# Fitting a minibinder to a Paenibacillus DNA-binding protein

The surface this binder covers is built from helices, short strands and the loops between them, and it mixes exposed aromatic side chains with charged ones. It belongs to a DNA-binding protein from Paenibacillus, of which the sequence shown may be a single domain.

Target sequence: MLVYGVNRIAKVLGCSPITVRRIISKHEDFPFNWLSDIGTFEFNTDACQEWWDTHRNVVMKKQIPTNALQQSKFAQKLGVSTRLIAIWRQRGLPAEKLTDGSVWINRRTAKQWFLEQKDERTKFYAEKI

Starting binder, a 63-residue design with three helices: QSLEERLNRFIRRAFRELLAENSAYYYRRRNGGDDDAEVDAEEERILGAAAAEFLEEQERRRQ

Computed backbone of the complex, before any changes:
Amino acid sequence: MLVYGVNRIAKVLGCSPITVRRIISKHEDFPFNWLSDIGTFEFNTDACQEWWDTHRNVVMKKQIPTNALQQSKFAQKLGVSTRLIAIWRQRGLPAEKLTDGSVWINRRTAKQWFLEQKDERTKFYAEKI
Amino acid sequence: QSLEERLNRFIRRAFRELLAENSAYYYRRRNGGDDDAEVDAEEERILGAAAAEFLEEQERRRQ
């Protein structure tokens, strides 16, 4: 089956569009065509899926951040909801989104962010990291 | 090798350069949540312009 554009093939493969961009830029054997009449990428989903199945573990493994917890585990460790984590992220809590769509929070930078908060209840979470 | 193969190789190189030059820009725009479609459209506009120049140069060399 043919799909068009980076966002569409990312959905087919179950990865983020950023992952696809990195794959295209770094892996000369990832299949695509450029359709100059339309100005977009054309992807064969079967060929791309075969490539992905062969290379998925290498791509995903290299991007796991050190000294970090996935957002769900970070919330669990602090005893809070993921909605509160999302609120904190909107207020500047540092987080990194990996190419698989997972969100990871570095424990050291999060602790520093909590210590800088004026609200004493929020600042207290720095002790629980 | 075919023109399609040369075009695809050119596009891969141009895309690599685009990502390398704009990595901070991509990270900033991602934080908005709705930027994926806008980022795709801007990338395709830039790549399309570069591809048009590449194809014109290929035609000129054949003449």

The binder's first helix lies across the target's Phe32, Trp34 and Phe41 and continues toward Arg21. Its third helix meets the target's Asn7, Arg21, Trp34 and Thr40. All structures and binding outcomes here come from computation, not measurement.

Each trial mutates the binder and is compared with the baseline, the best design up to that point. Mutations are carried forward only when they produce a new baseline.

## Around the target's Ile18 and Trp34

Trial 1 changes arginine 30 to tryptophan and leucine 47 to phenylalanine, and the variant is predicted to bind far worse. In the baseline, binder Arg30 rests on target Ile18, and binder Leu47 fits against target Trp34 and Phe41. The variant cannot be placed reliably on the target. A rigid ring at position 47 may crowd that aromatic pair, although either mutation could be responsible.

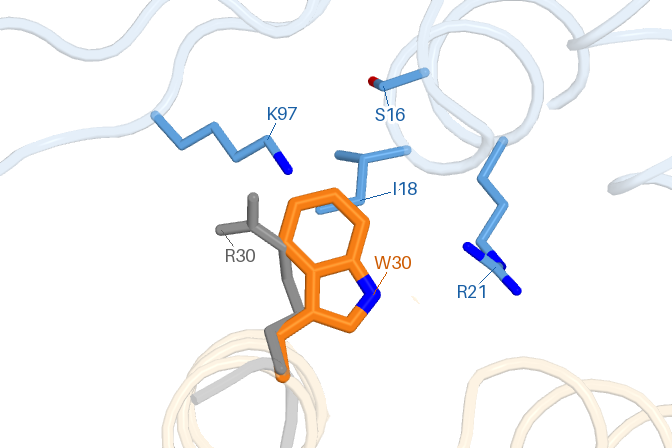
Arginine 30 to tryptophan, overlaid on the baseline pose near Ile18 and Arg21, with the old side chain gray, the new one orange and target residues blue. In every panel, a dashed line is a polar contact in that particular model; the text follows the consensus of the predictions, so the two can differ.

In trial 2, glutamate 4 to glutamine and serine 23 to proline are together expected to enhance affinity. Binder Glu4 has no lasting contact, whereas Gln4 hydrogen-bonds to the backbone of target Trp34. An amide can donate a hydrogen bond that a carboxylate cannot, which may account for the gain. Position 23 stays off the target, though proline could influence the second helix, whose Tyr27 now meets target Arg22. Both mutations enter the baseline.

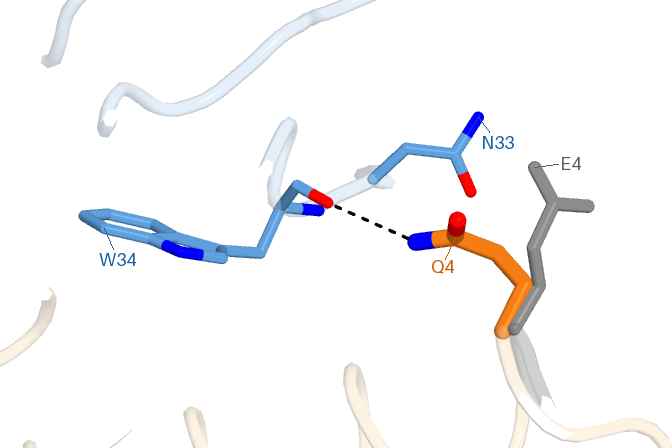
Glutamate 4 to glutamine, beside target Asn33 and Trp34.

Trial 3 combines leucine 7 to isoleucine, phenylalanine 15 to tryptophan and leucine 55 to tyrosine, and is predicted to impair binding. Binder Trp15 keeps the old ring's contacts with target Arg21 and Ile24 and extends to Ser25 and Phe41, while binder Tyr55 hydrogen-bonds to target Ser36. However, Ile7 only grazes the target Trp34 that Leu7 covered, and binder Ile11 leaves target Phe32. The added contacts apparently do not repay the looser fit at these rings.

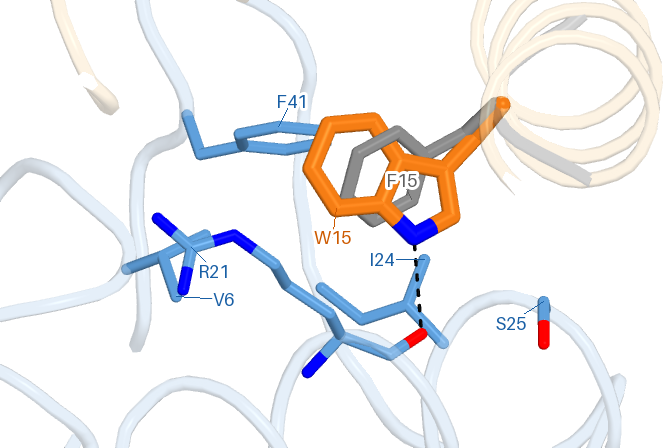
Phenylalanine 15 to tryptophan, among target Arg21, Ile24, Ser25 and Phe41.

With tyrosine 27 to arginine, alanine 37 to valine and alanine 51 to isoleucine, trial 4 is much less likely to bind, by the model. Binder Tyr27 lies against target Ile18 and Arg22 and hydrogen-bonds to the latter; Arg27 does neither, perhaps because the two arginines repel. Val37, like alanine, only brushes target Asn7. Ile51 reaches target Trp34, but binder Gln4 and Leu7 lose their hold on it, suggesting that the extra bulk displaces them.

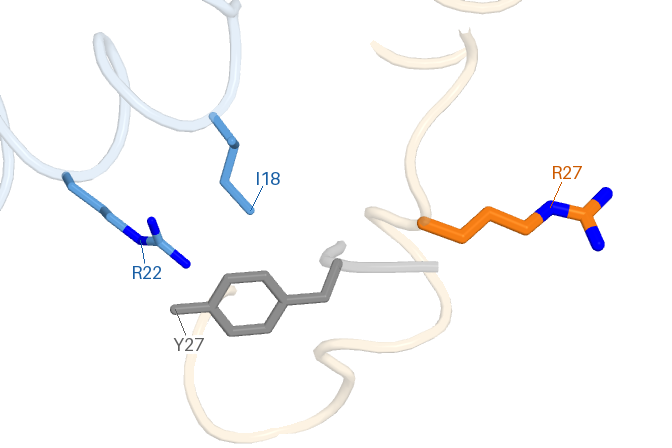
Tyrosine 27 to arginine, near target Ile18 and Arg22.

## The target's charged residues and exposed backbone

Trial 5, valine 39 to aspartate, leaves predicted binding about the same. Binder Val39 is only at the fringe of target Arg21, and Asp39 forms no persistent contact. An acid placed near an arginine does not necessarily pair with it.

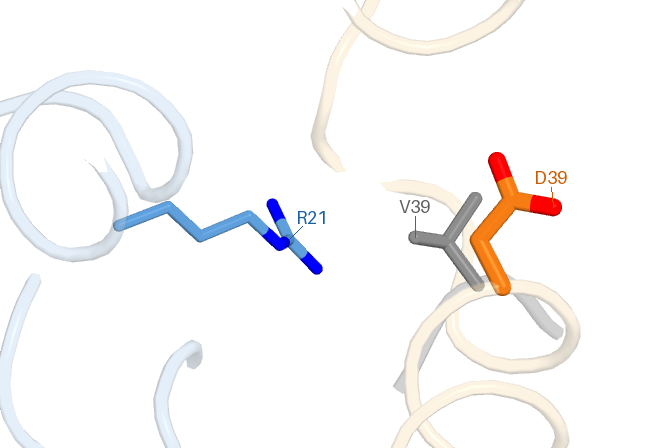
Valine 39 to aspartate, near target Arg21.

Arginine 12 to tyrosine and arginine 30 to tryptophan, in trial 6, are expected to reduce affinity. Binder Arg12 hydrogen-bonds to the backbone of target Ile24, His27, Glu28 and Phe30, a suitable job for a guanidinium group with several donors. Tyr12 leans on target Ile24, Ser25 and Glu28 without those bonds, a plausible cause of the decline. Trp30 keeps target Ile18 and adds Arg21. Since it is compatible with a defined complex here, Phe47 becomes the likelier suspect in trial 1.

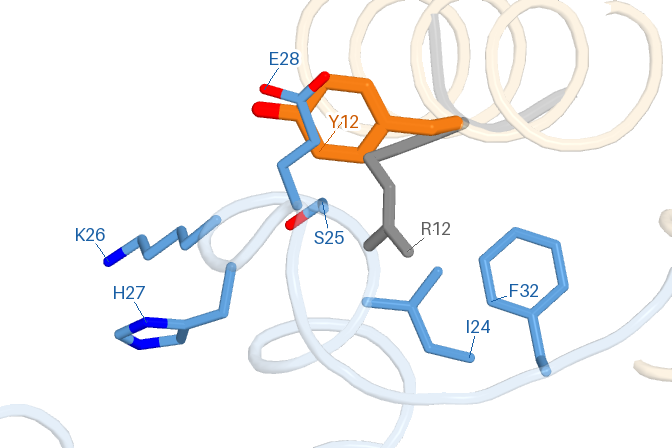
Arginine 12 to tyrosine, beside target Ile24, Ser25, Glu28 and Phe32.

Trial 7 introduces glutamine 4 to leucine, arginine 12 to aspartate and glycine 48 to leucine, and is predicted to bind much worse. No dependable binding arrangement emerges, so any explanation rests on the baseline. Leucine cannot make binder Gln4's hydrogen bond, aspartate brings negative charge toward target Glu28, and Leu48 adds bulk where glycine skims target Trp34.

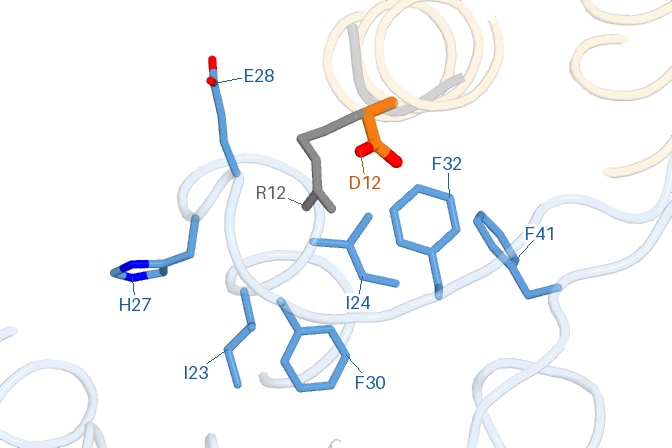
Arginine 12 to aspartate, overlaid on the baseline pose near target Ile24, His27, Glu28 and Phe30.

In trial 8, arginine 12 to leucine, tyrosine 26 to lysine and leucine 47 to valine are predicted to impair binding severely. The variant's position on the target is again uncertain. Leu12 has no side-chain donors for the target backbone, Lys26 puts a positive charge where a ring lay on target Arg21, and Val47 may be too short to cover target Trp34 and Phe41.

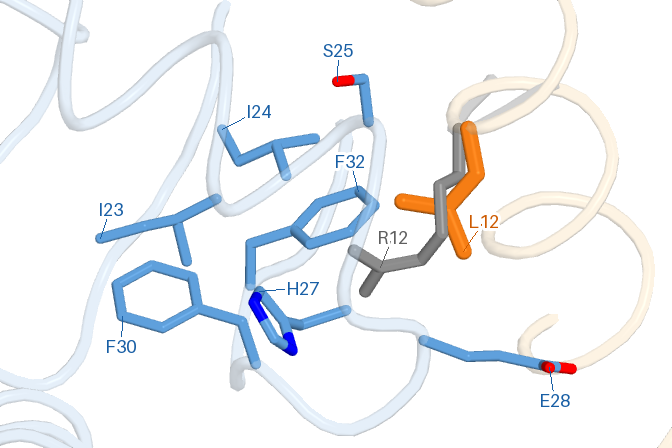
Arginine 12 to leucine, near target Ile24, Glu28, Phe30 and Phe32.

Trial 9 makes asparagine 8 to glutamate, leucine 19 to histidine and aspartate 36 to glutamine, which are expected to reduce affinity sharply. Binder Asn8 hydrogen-bonds to target Asn33 and the backbone of Phe32 and Trp34, whereas Glu8 merely touches Asn33. Binder Gln4, Arg12 and Tyr27 also lose hydrogen bonds. His19 keeps leucine's contact with target Arg21, and Gln36 gains bonds to target Asn7 and Arg21, but these seem poor compensation for the amide at position 8.

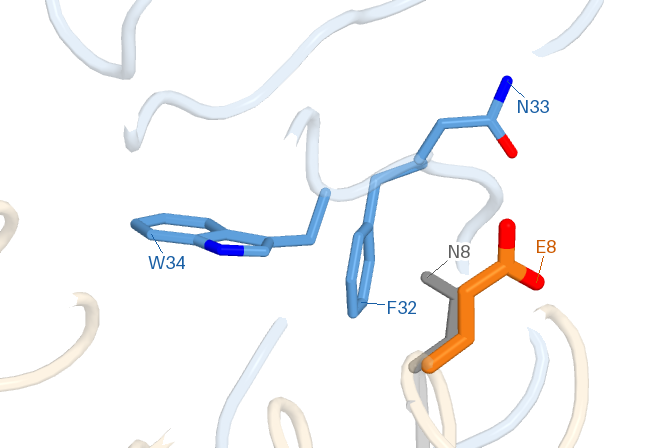
Asparagine 8 to glutamate, against target Phe32, Asn33 and Trp34.

## From the target's Arg21 to its aromatic patch

Phenylalanine 15 to leucine, the only mutation in trial 10, is predicted to improve binding. Binder Leu15 meets the same target residues as the ring, Arg21 and Ile24. Elsewhere, binder Asp40 settles against target Asn7, while binder Ile11 leaves target Phe32 and binder Arg12 loses its bond to target Phe30. These shifts do not clearly explain the gain; a smaller, flexible side chain may simply seat the helix more comfortably. Leu15 joins the baseline.

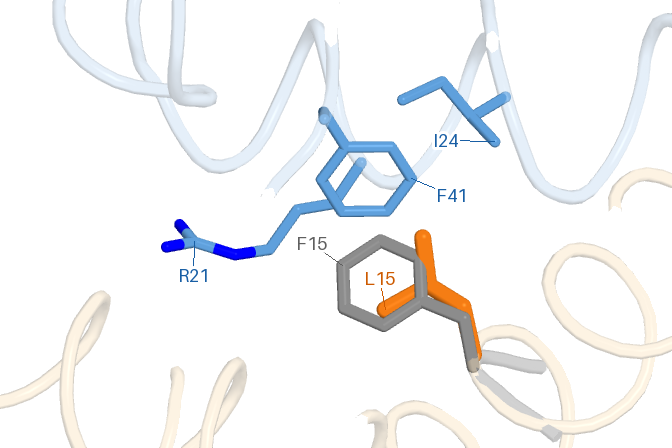
Phenylalanine 15 to leucine, among target Arg21, Ile24 and Phe41.

Trial 11 pairs arginine 28 to histidine with valine 39 to glutamine and is less likely to bind, by the model. Binder His28 reaches target Pro94, where arginine had no regular partner, and Gln39 lies more fully against target Arg21 than valine does. Contacts are only gained, so they leave the decline unexplained.

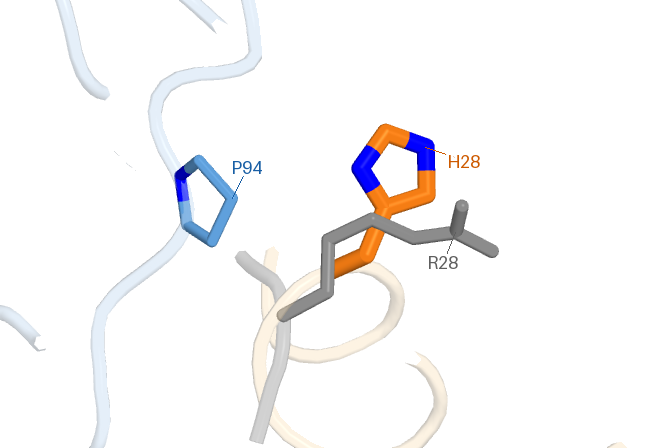
Arginine 28 to histidine, near target Pro94.

In trial 12, isoleucine 11 to lysine is predicted to bind far worse. Binder Ile11 sits against target Trp34 and Phe41, and with lysine the model finds no convincing complex. This lone mutation shows that the position matters, probably because burying a charge against this hydrophobic patch costs too much.

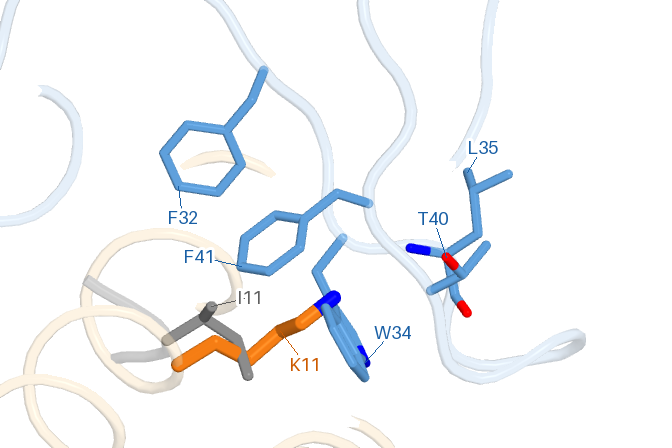
Isoleucine 11 to lysine, overlaid on the baseline pose by target Phe32, Trp34 and Phe41.

Trial 13, valine 39 to isoleucine with aspartate 40 to glutamate, has little effect on expected affinity. Position 39 remains peripheral to target Arg21. Binder Asp40 bonds to target Asn7 and forms a salt bridge with Arg21; the longer Glu40 keeps Asn7 and reaches Gly5 and the Val6 backbone, but gives up the salt bridge. The exchange appears roughly even.

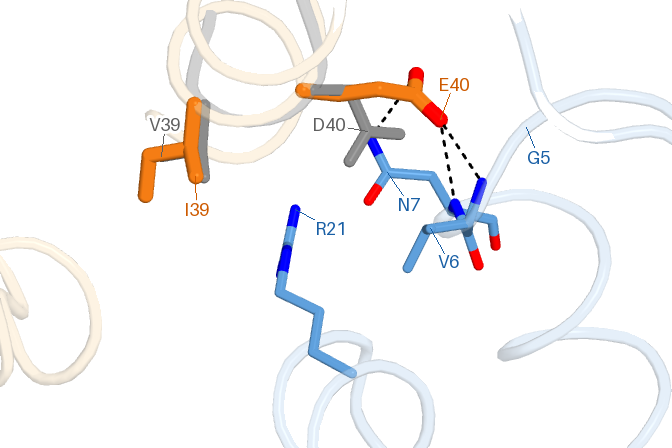
Aspartate 40 to glutamate and valine 39 to isoleucine, near target Gly5, Val6, Asn7 and Arg21.

Leucine 19 to methionine, in trial 14, is predicted to bind about as well as the baseline. Binder Met19 extends leucine's contact with target Arg21 to Ile18 and Arg22, and binder Ile11 regains target Phe32. Binder Arg29 also approaches target Arg89, and repulsion there may offset the broader contact.

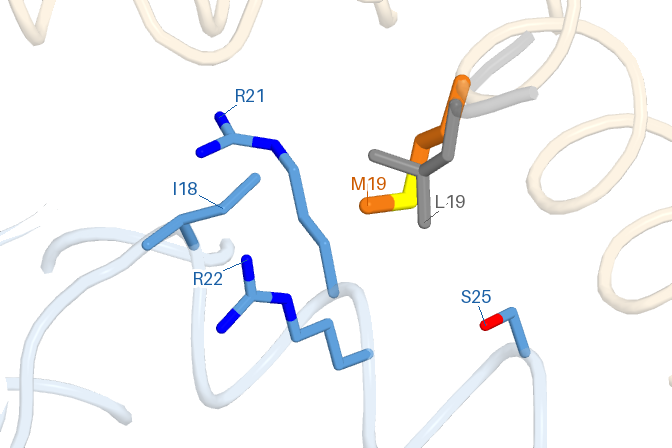
Leucine 19 to methionine, beside target Ile18, Arg21 and Arg22.

Trial 15 changes isoleucine 11 to histidine and arginine 16 to phenylalanine, and is expected to reduce affinity greatly. No trustworthy placement results. Phe16 cannot reproduce binder Arg16's hydrogen bond to the target Ser25 backbone, and His11 brings a polar ring to target Trp34 and Phe41. Given trial 12, losing isoleucine could be enough.

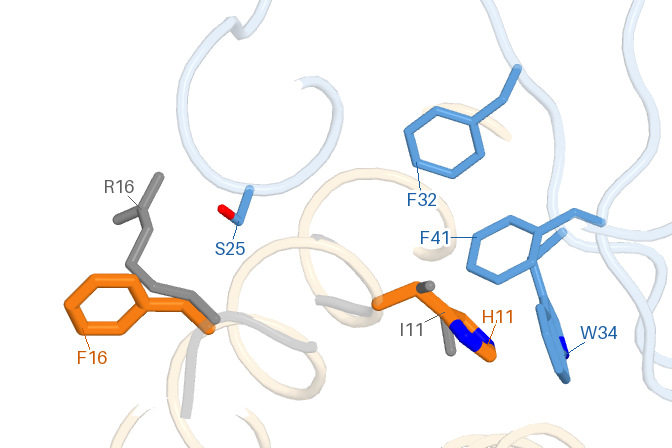
Isoleucine 11 to histidine and arginine 16 to phenylalanine, overlaid on the baseline pose near target Ser25, Trp34 and Phe41.

## The target's Glu28 loop and the interface margins

With leucine 7 to proline, arginine 12 to lysine and alanine 51 to glutamine, trial 16 is far less likely to bind, by the model. The complex is too uncertain to show new contacts. Proline probably distorts the first helix where binder Leu7 meets target Trp34, and Gln51 may crowd the same ring. Lys12 retains arginine's charge but lacks its broad, flat array of donors.

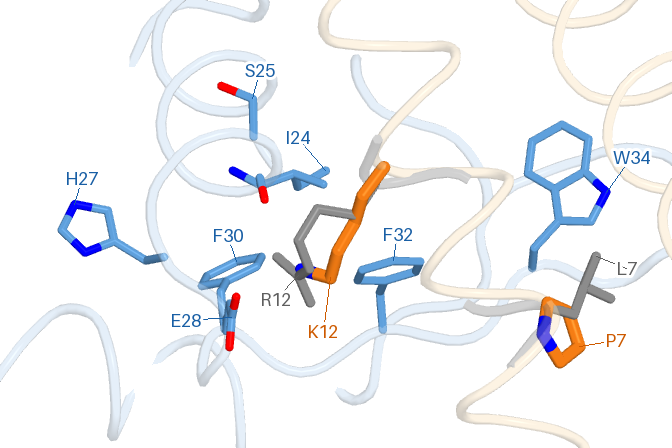
Arginine 12 to lysine and leucine 7 to proline, overlaid on the baseline pose near target Ile24, Glu28, Phe32 and Trp34.

In trial 17, arginine 12 to tyrosine and leucine 19 to isoleucine are predicted to impair binding heavily. Tyr12 again forfeits arginine's backbone bonds, here to target Ile24 and Glu28, along with its contact with Phe32. Ile19 still touches target Arg21, but binder Leu15 slips off it, and binder Arg16 and Tyr26 lose interactions too. A new salt bridge from binder Arg9 to target Glu28 seems insufficient to compensate.

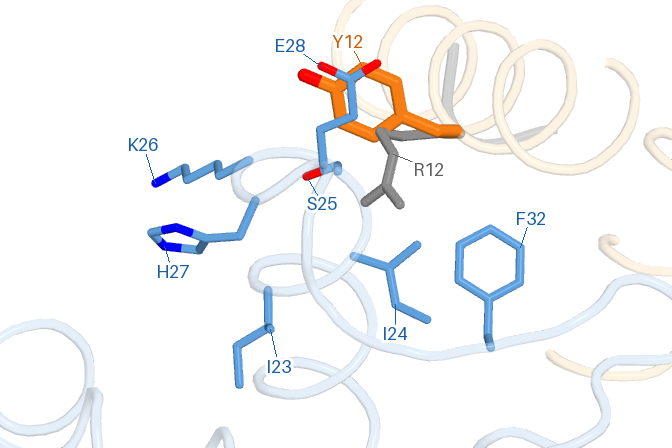
Arginine 12 to tyrosine, among target Ile24, Ser25, His27, Glu28 and Phe32.

Trial 18 brings alanine 24 to glutamate, glycine 33 to glutamate and aspartate 40 to glutamate, and is predicted to bind better. Binder Glu40 again trades the salt bridge with target Arg21 for contacts with Gly5 and Val6. That trade brought no net gain in trial 13, so binder Glu24 and Glu33 may contribute, although neither position holds a target contact before or after. They might complement the target's basic surface from a distance, or Glu33 might steady the third helix. All three enter the baseline.

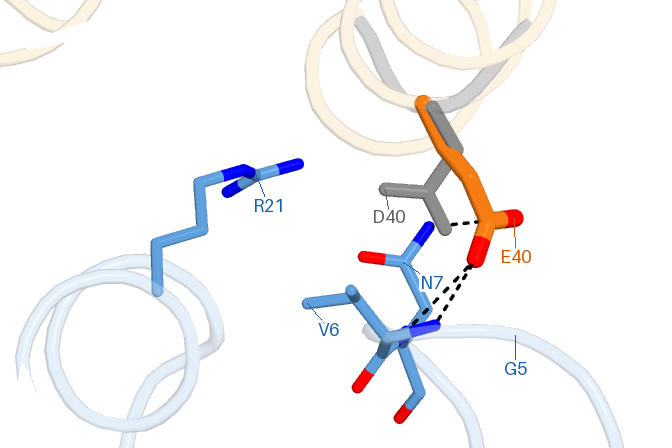
Aspartate 40 to glutamate, beside target Gly5, Val6, Asn7 and Arg21.

Arginine 16 to alanine, glutamate 24 to aspartate and alanine 50 to lysine, in trial 19, leave expected affinity essentially unchanged. Binder Ala16 touches target Ser25 without arginine's hydrogen bond, Asp24 skims target Pro94, and position 50 stays clear of the target. Binder Arg12 also loses its backbone bonds and its contact with target Phe32, so those interactions cannot be the whole explanation for the earlier results at position 12.

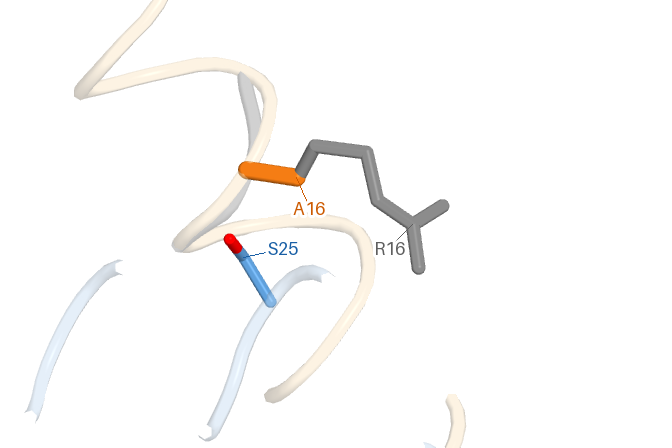
Arginine 16 to alanine, next to target Ser25.

## The resulting complex

The best design is that of trial 18, carrying Gln4, Leu15, Pro23, Glu24, Glu33 and Glu40. It is predicted to bind far better than the starting design, with a confidently modelled interface.

Final binder sequence: QSLQERLNRFIRRALRELLAENPEYYYRRRNGEDDDAEVEAEEERILGAAAAEFLEEQERRRQ

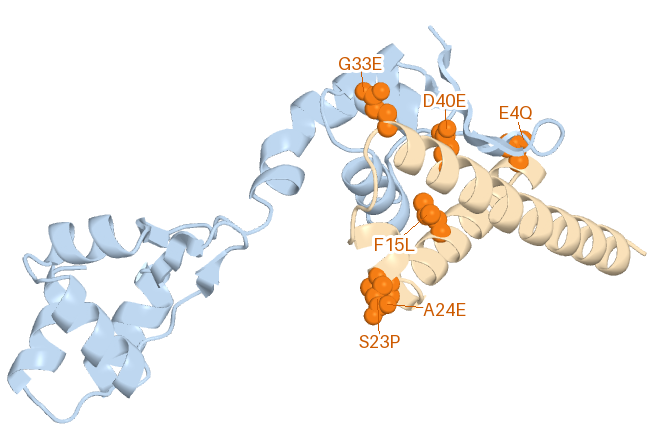
The final complex, with the target pale blue, the binder pale orange and side chains that differ from the start as orange spheres.

## What this target wants from a binder

The predictions favor aliphatic side chains on the target's Trp34 and Phe41 patch, supplied by binder Leu7, Ile11 and Leu47, with small residues at nearby positions 48 and 51. They also favor leucine over phenylalanine at position 15, against target Arg21 and Ile24. The evidence is most direct for positions 11 and 15, which were mutated alone.

Around this core, the favored design offers amides at positions 4 and 8 to the target's exposed strand, and arginine at 12 to the Glu28 loop. Every variant replacing Arg12 is predicted to bind worse, though each carries other mutations. Binder Tyr26 and Tyr27 cover target Ile18, Arg21 and Arg22, while binder Glu40, Glu43 and Glu44 engage target Asn7, Arg21 and Thr40, respectively. Positions 16, 19 and 39 accept some variation.

The predictions argue against charged or polar residues at position 11 and, less directly, against proline within the first helix, an acid at position 8, added bulk beside target Trp34 and positive charges in place of the two tyrosines. Extra contacts at the margins are not, by themselves, enough to improve predicted binding.